Fitting a minibinder to the helical face of Complexin-2

How does a binder grip a surface with so little to hold? This site on Complexin-2 from Bacillota centers on a helix rich in alanine and glycine, which leave the backbone relatively exposed. Larger nonpolar residues flank it, and charged side chains of both signs lie around the edge. A binder has to cover the middle while accommodating those charges.

The target sequence: MFYTMEEAAVLGGFLELYLDRDSVDPAVRERHRKFRQGLMRGALERADYEWAAATLGFLRPQWWPEHEDHRALENALLKTRTLASKKE

The starting minibinder, 89 residues long: SEFERALERIRRIAEEYEGNEELREMAERFEELFAELKAYRRELAAAAAGGDRERYRRVRLSIATLTFKLQLLFYRVNQIYEALRRAEQ

Backbone model:
Amino acid sequence: MFYTMEEAAVLGGFLELYLDRDSVDPAVRERHRKFRQGLMRGALERADYEWAAATLGFLRPQWWPEHEDHRALENALLKTRTLASKKE
Amino acid sequence: SEFERALERIRRIAEEYEGNEELREMAERFEELFAELKAYRRELAAAAAGGDRERYRRVRLSIATLTFKLQLLFYRVNQIYEALRRAEQ
Repeated sequence: MFYTMEEAAVLGGFLELYLDRDSVDPAVRERHRKFRQGLMRGALERADYEWAAATLGFLRPQWWPEHEDHRALENALLKTRTLASKKE
Repeated sequence: SEFERALERIRRIAEEYEGNEELREMAERFEELFAELKAYRRELAAAAAGGDRERYRRVRLSIATLTFKLQLLFYRVNQIYEALRRAEQ
């Protein structure tokens, strides 16, 4: 697994906080559930990192004022972006 | 509650495999984190009642983070338990 337990915890918690809501598109909620399952099992694929990076980028204007100094969240975000953009 | 039931199960698993230090440490950690979660739930209520929006926002993420961390730890304990059961075959 590429995430530490602290990184996985804050990433999982953050996505749940902002995506497990009735106002969120059902397709996005379902994709989040798949990602959460992979995060829990330590079985994420390149497409998962790409989805997570895009989703975090979409959410960033909504959450940045509230969490801008949250070190573990920032580390998880940076790691996700790195994994999503990994050259192969 | 979900985490009270999870803690009861984790304790039973750790008791069944008393010599397994990893399970013992995970049970202790789960209990500590669950106590912390309960404290944050009280803090959230206090922040809401006091109208402290900044404190409320920080505590919301802390609760979500701890909730997921407890779920991760429970998942890991069950993985270890299943591996130990298979090794007894």

The binder met the target mainly through its third helix, where L61, A64, T65, F68, K69, L72 and Y75 formed a stripe of packing contacts. A script chose the mutations, making each variant from the best design so far, the current lead. Every structure, gain, loss and tie here was computed rather than measured.

The first variant, F68L with K69L, was a predicted regression from the starting design. The binder's F68 had reached target residues A8, A9, G12, R36, L39 and M40, and leucine let go of A8, L39 and M40. L69 stayed against the target's M5 and A9 but could not replace lysine's salt bridge to E6. With both positions changed, the cost could not be assigned to either.

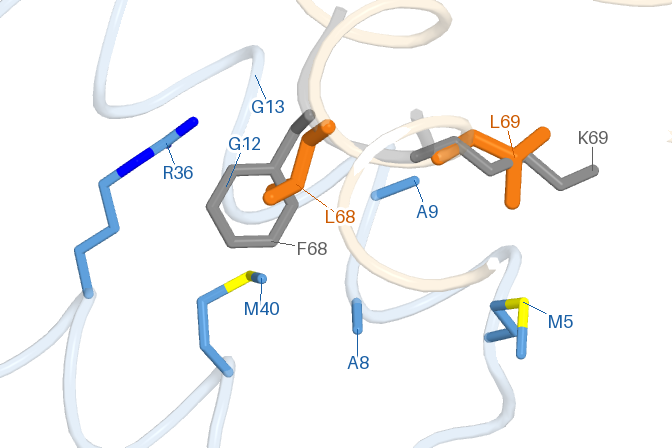
F68L and K69L, with old side chains in gray, new ones in orange, and target residues including M5, A9, R36 and M40 in blue. These views use one predicted model apiece and draw its polar contacts as dashes; the discussion ignores those that don't recur across predictions.

Introducing R29L and L61Y brought a decline in modelled binding. R29, on the binder's second helix, had paired with the target's E6, whereas leucine found no lasting partner. At binder position 61, tyrosine kept the target's F14, L17 and H67 and traded H70 for D69. Either the lost charge pair or the bulkier ring might have been responsible.

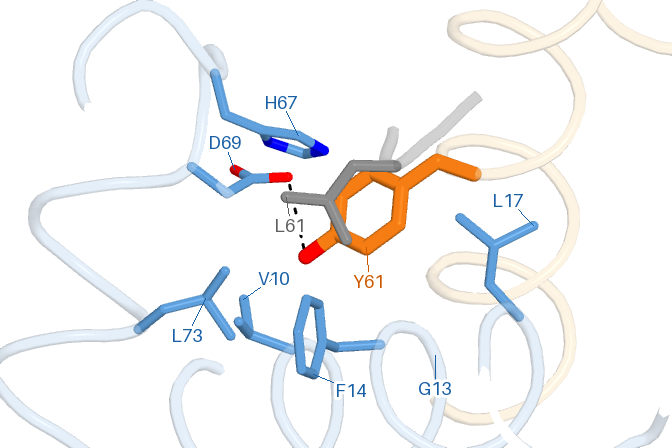
L61Y among target residues including F14, L17, H67 and D69.

After A64F and K69Y, the binder showed a gain in predicted affinity. A64 had touched only the target's G13, while phenylalanine extended to E16 and L17 as well. Glycine leaves room on a helix surface, so a ring plausibly made good use of that space. Y69 lay against the target's M5, E6 and A9, and binder R58 gained a salt bridge to target E68. The salt bridges from binder positions 29 and 69 to E6 both disappeared, suggesting that they were replaceable. Both mutations were carried into the new lead, sharing the credit.

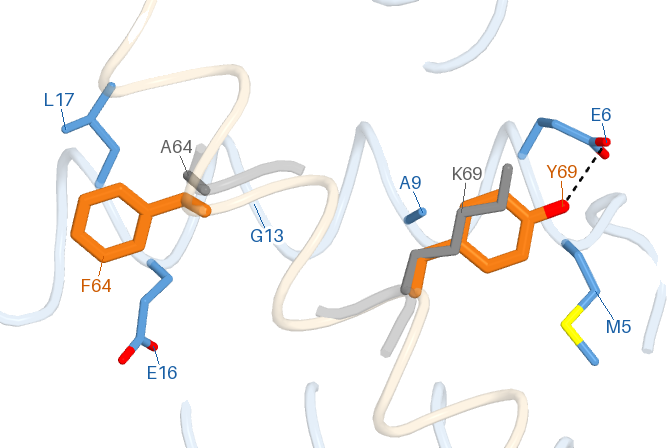
A64F and K69Y with target residues M5, E6, A9, G13, E16 and L17.

The binder with R29H and Q71Y was predicted to be a far weaker hit than the current lead. Position 29 had no stable contact before or after. Q71, however, had hydrogen-bonded to the target's R36 and rested on M40, and tyrosine merely grazed M40. Losing that polar link seemed the likelier cause.

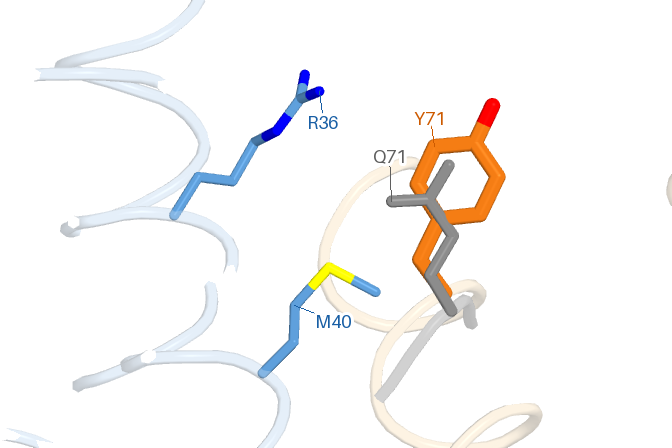
Q71Y beside the target's R36 and M40.

In the Q71E and L72Y variant, computed recognition of the target was poorer. E71 formed a salt bridge with the target's R36 and kept M40, a reasonable match. But L72 had nestled among the target's M5, A8, A9 and M40, and tyrosine reached only the methionines. The ring may have been unable to settle against the alanines.

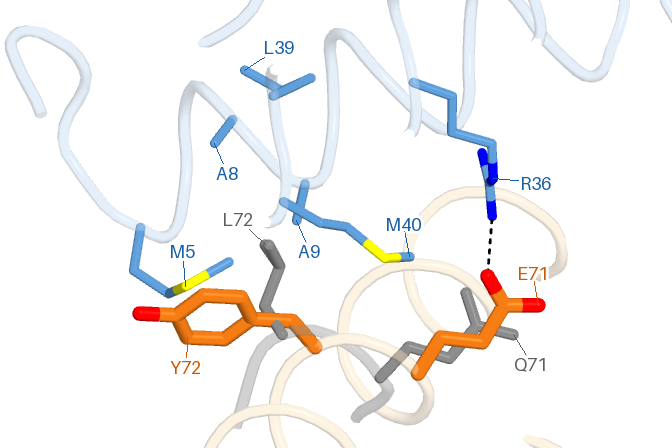
Q71E and L72Y with target residues M5, A8, A9, R36, L39 and M40.

F64Y and L73K on the binder sent predicted binding down. Y64 covered the same target residues as phenylalanine, while K73 gave up leucine's contact with the target's M5. The cost could have come from that lost packing or from the added hydroxyl, since polar groups are expensive to bury without a partner.

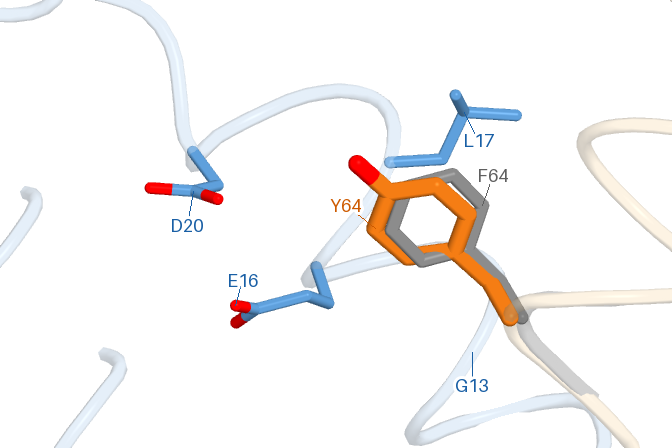
F64Y beside the target's G13, E16, L17 and D20.

T65F with Q71K was a computed step back from the current lead. T65 had sat on the target's A9 and V10, and phenylalanine shifted the contacts to V10, G13, F14 and D69, while the binder's L61 lost its hold on F14. K71 made no hydrogen bond to the target's R36 and only brushed M40. Crowding by the ring and a positive charge near arginine were both plausible penalties.

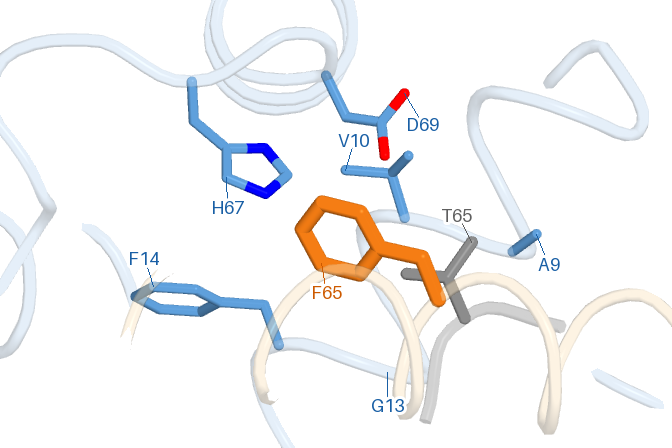
T65F with target residues A9, V10, G13, F14, H67 and D69.

Introducing R57Y and L72V produced a steep decline in expected binding. R57 had formed a salt bridge with the target's E66, and tyrosine made no persistent contact. The shorter V72 kept the target's M5 and M40 but lost A8 and A9. The binder thus gave up contacts toward both ends of the interface, which may explain the size of the drop.

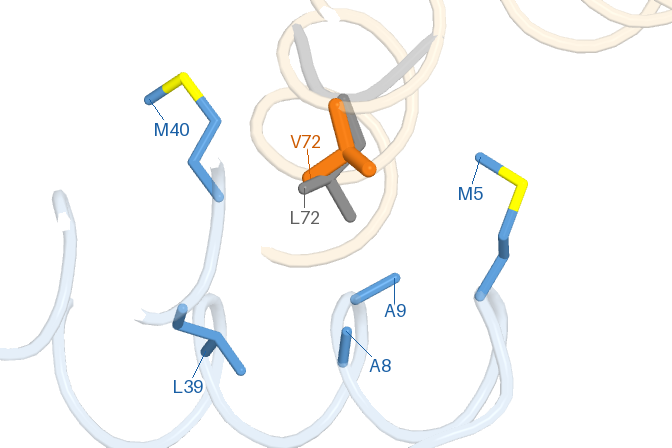
L72V among the target's M5, A8, A9, L39 and M40.

After E54R and L72F, the binder showed a loss in modelled affinity. Position 54 remained peripheral, skimming the target's E66 before and P65 after. F72 reached the target's M1 and kept M5, A8 and M40, but lost A9. Shape therefore seemed to matter at position 72, beyond being nonpolar.

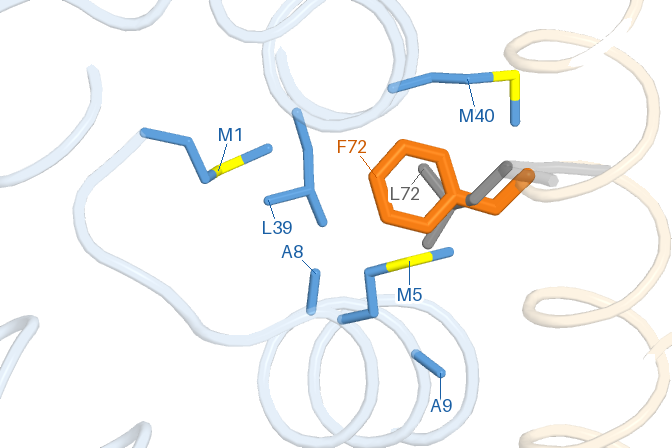
L72F with target residues M1, M5, A8, A9, L39 and M40.

The binder with F64I and Y75V came out as a much weaker predicted hit. I64 still touched the target's G13, E16 and L17, although binder L61 slipped off target F14. V75 retained the target's M40 but lost tyrosine's contact with R41. These modest contact changes did not readily explain so large a fall.

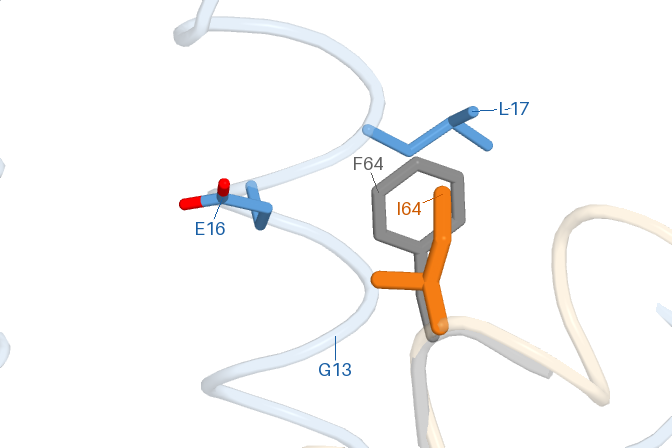
F64I beside the target's G13, E16 and L17.

In the R57K and Y75V variant, predicted recognition was intact, and the lead stayed as it was. Lysine preserved the salt bridge to the target's E66, and V75 again held M40 without R41. Because Y75V was tolerated here, F64I became the likelier cause of the previous drop, perhaps because a branched side chain covered the glycine less well than a flat ring. The bridge from binder R58 to target E68, lost in several poorer variants, vanished here too, so it probably mattered little.

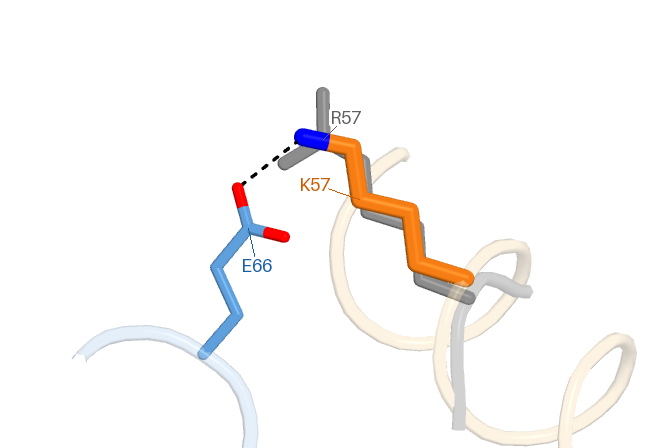
R57K beside the target's E66.

L72I and Y75N on the binder took computed binding sharply down. Isoleucine, though the same size as leucine, kept only the target's A8 and M40, losing M5 and A9. N75 left the target's R41 but touched M40 and hydrogen-bonded to its backbone. This again suggested a need for leucine's shape, although asparagine could have contributed.

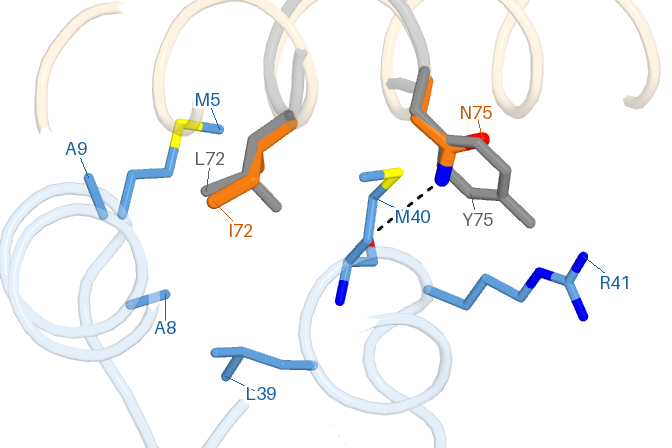
L72I and Y75N with target residues M5, A8, A9, L39, M40 and R41.

L61R with L72F was a large predicted regression. R61 hydrogen-bonded to the target's H67 and kept L17 but lost F14, and binder R57 no longer formed its salt bridge with target E66. F72 again missed the target's A9. The fall exceeded that of the earlier L72F variant, suggesting that arginine was poorly suited to the largely nonpolar patch opposite position 61.

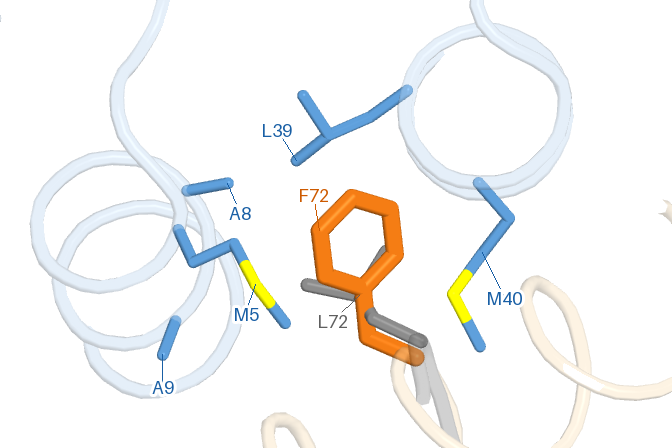
L72F among the target's M5, A8, A9, L39 and M40.

Introducing F68T and F74H gave an improvement in predicted binding. Threonine surrendered the ring's contacts with the target's A8, L39 and M40, just as leucine had, and kept A9, G12 and R36. It also hydrogen-bonded to R36 and to the backbone of the target's G13. A small polar side chain plausibly suited this spot, where glycines leave the main chain accessible. Position 74 had no sustained target contact in either form, but its effect was never isolated. Both mutations joined the current lead.

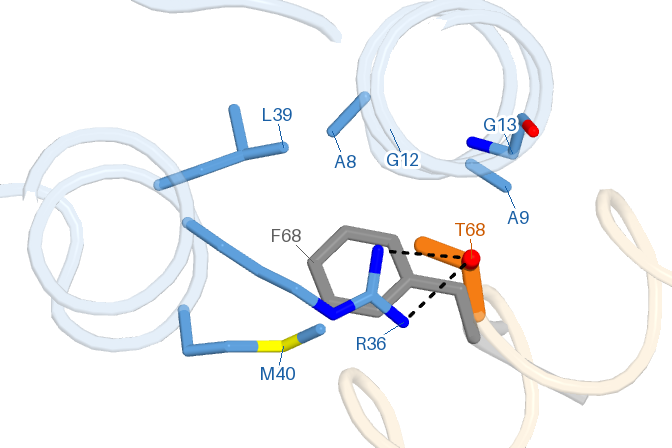
F68T with target residues A8, A9, G12, G13, R36, L39 and M40.

After Y40K and Q71D, the binder showed parity in expected affinity with that new lead, and neither mutation was kept. D71 replaced glutamine's hydrogen bond to the target's R36 with a salt bridge and still touched M40. On the binder's second helix, position 40 went from no stable contact to grazing the target's E68. Elsewhere, binder R60 paired with target D20 while binder R57 left target E66, so gains and losses may have cancelled.

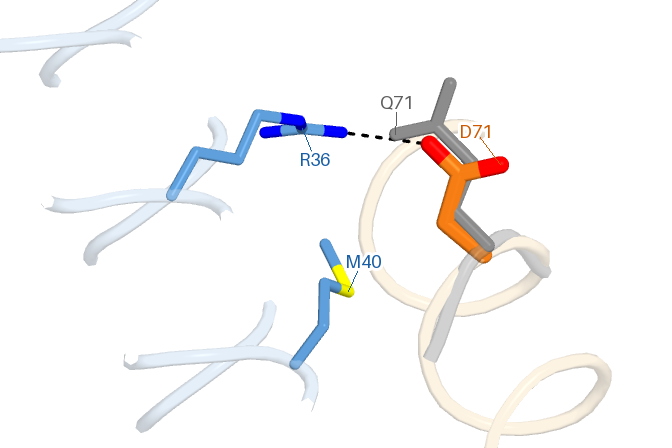
Q71D beside the target's R36 and M40.

The binder with T65I and L73I was a comparable hit in the predictions, leaving the lead unchanged. I65 sat on the target's A9 and V10 as threonine had, suggesting that the hydroxyl was dispensable there. Position 73 remained at the fringe of the target's M5.

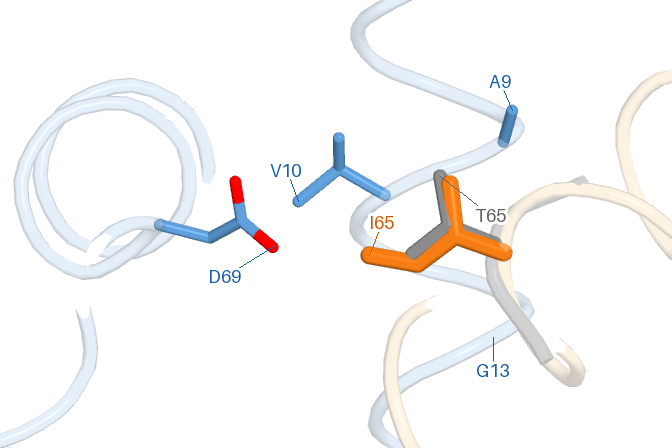
T65I with target residues A9, V10, G13 and D69.

The best design overall carried A64F, F68T, K69Y and F74H. It was predicted to bind better than the start, with a confidently modelled interface.

Its sequence: SEFERALERIRRIAEEYEGNEELREMAERFEELFAELKAYRRELAAAAAGGDRERYRRVRLSIFTLTTYLQLLHYRVNQIYEALRRAEQ

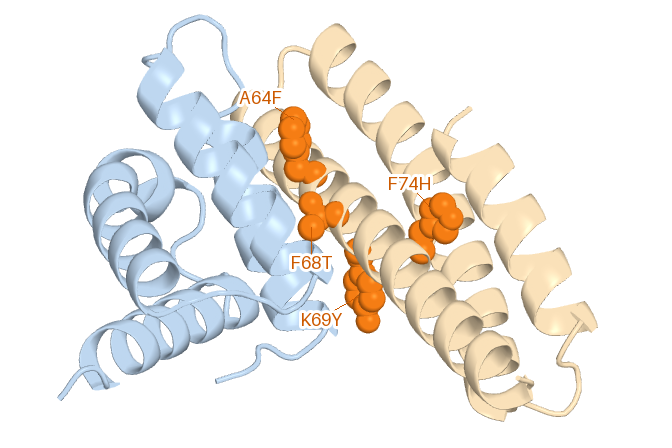
The whole final complex, with the target in pale blue, the binder in pale orange, and the side chains changed by A64F, F68T, K69Y and F74H as orange spheres.

Mutations came in pairs, so the lessons for single positions are inferences. Along the binder's third helix, the predictions favored leucine at 61 against the target's F14 and L17, phenylalanine at 64 over G13, a compact side chain at 65 on A9 and V10, and tyrosine at 69 against M5, E6 and A9. They consistently favored leucine at 72, spanning the target's M5, A8, A9 and M40, while position 75 appeared more forgiving.

Among polar contacts, the predictions favored threonine at binder position 68 for the target's G13 backbone and R36, glutamine or aspartate at 71 for R36, and a positive residue at 57 near E66. They argued against replacing L72, against isoleucine or tyrosine at 64, a large ring at 65, arginine or tyrosine at 61, and side chains at 71 that abandoned the target's R36.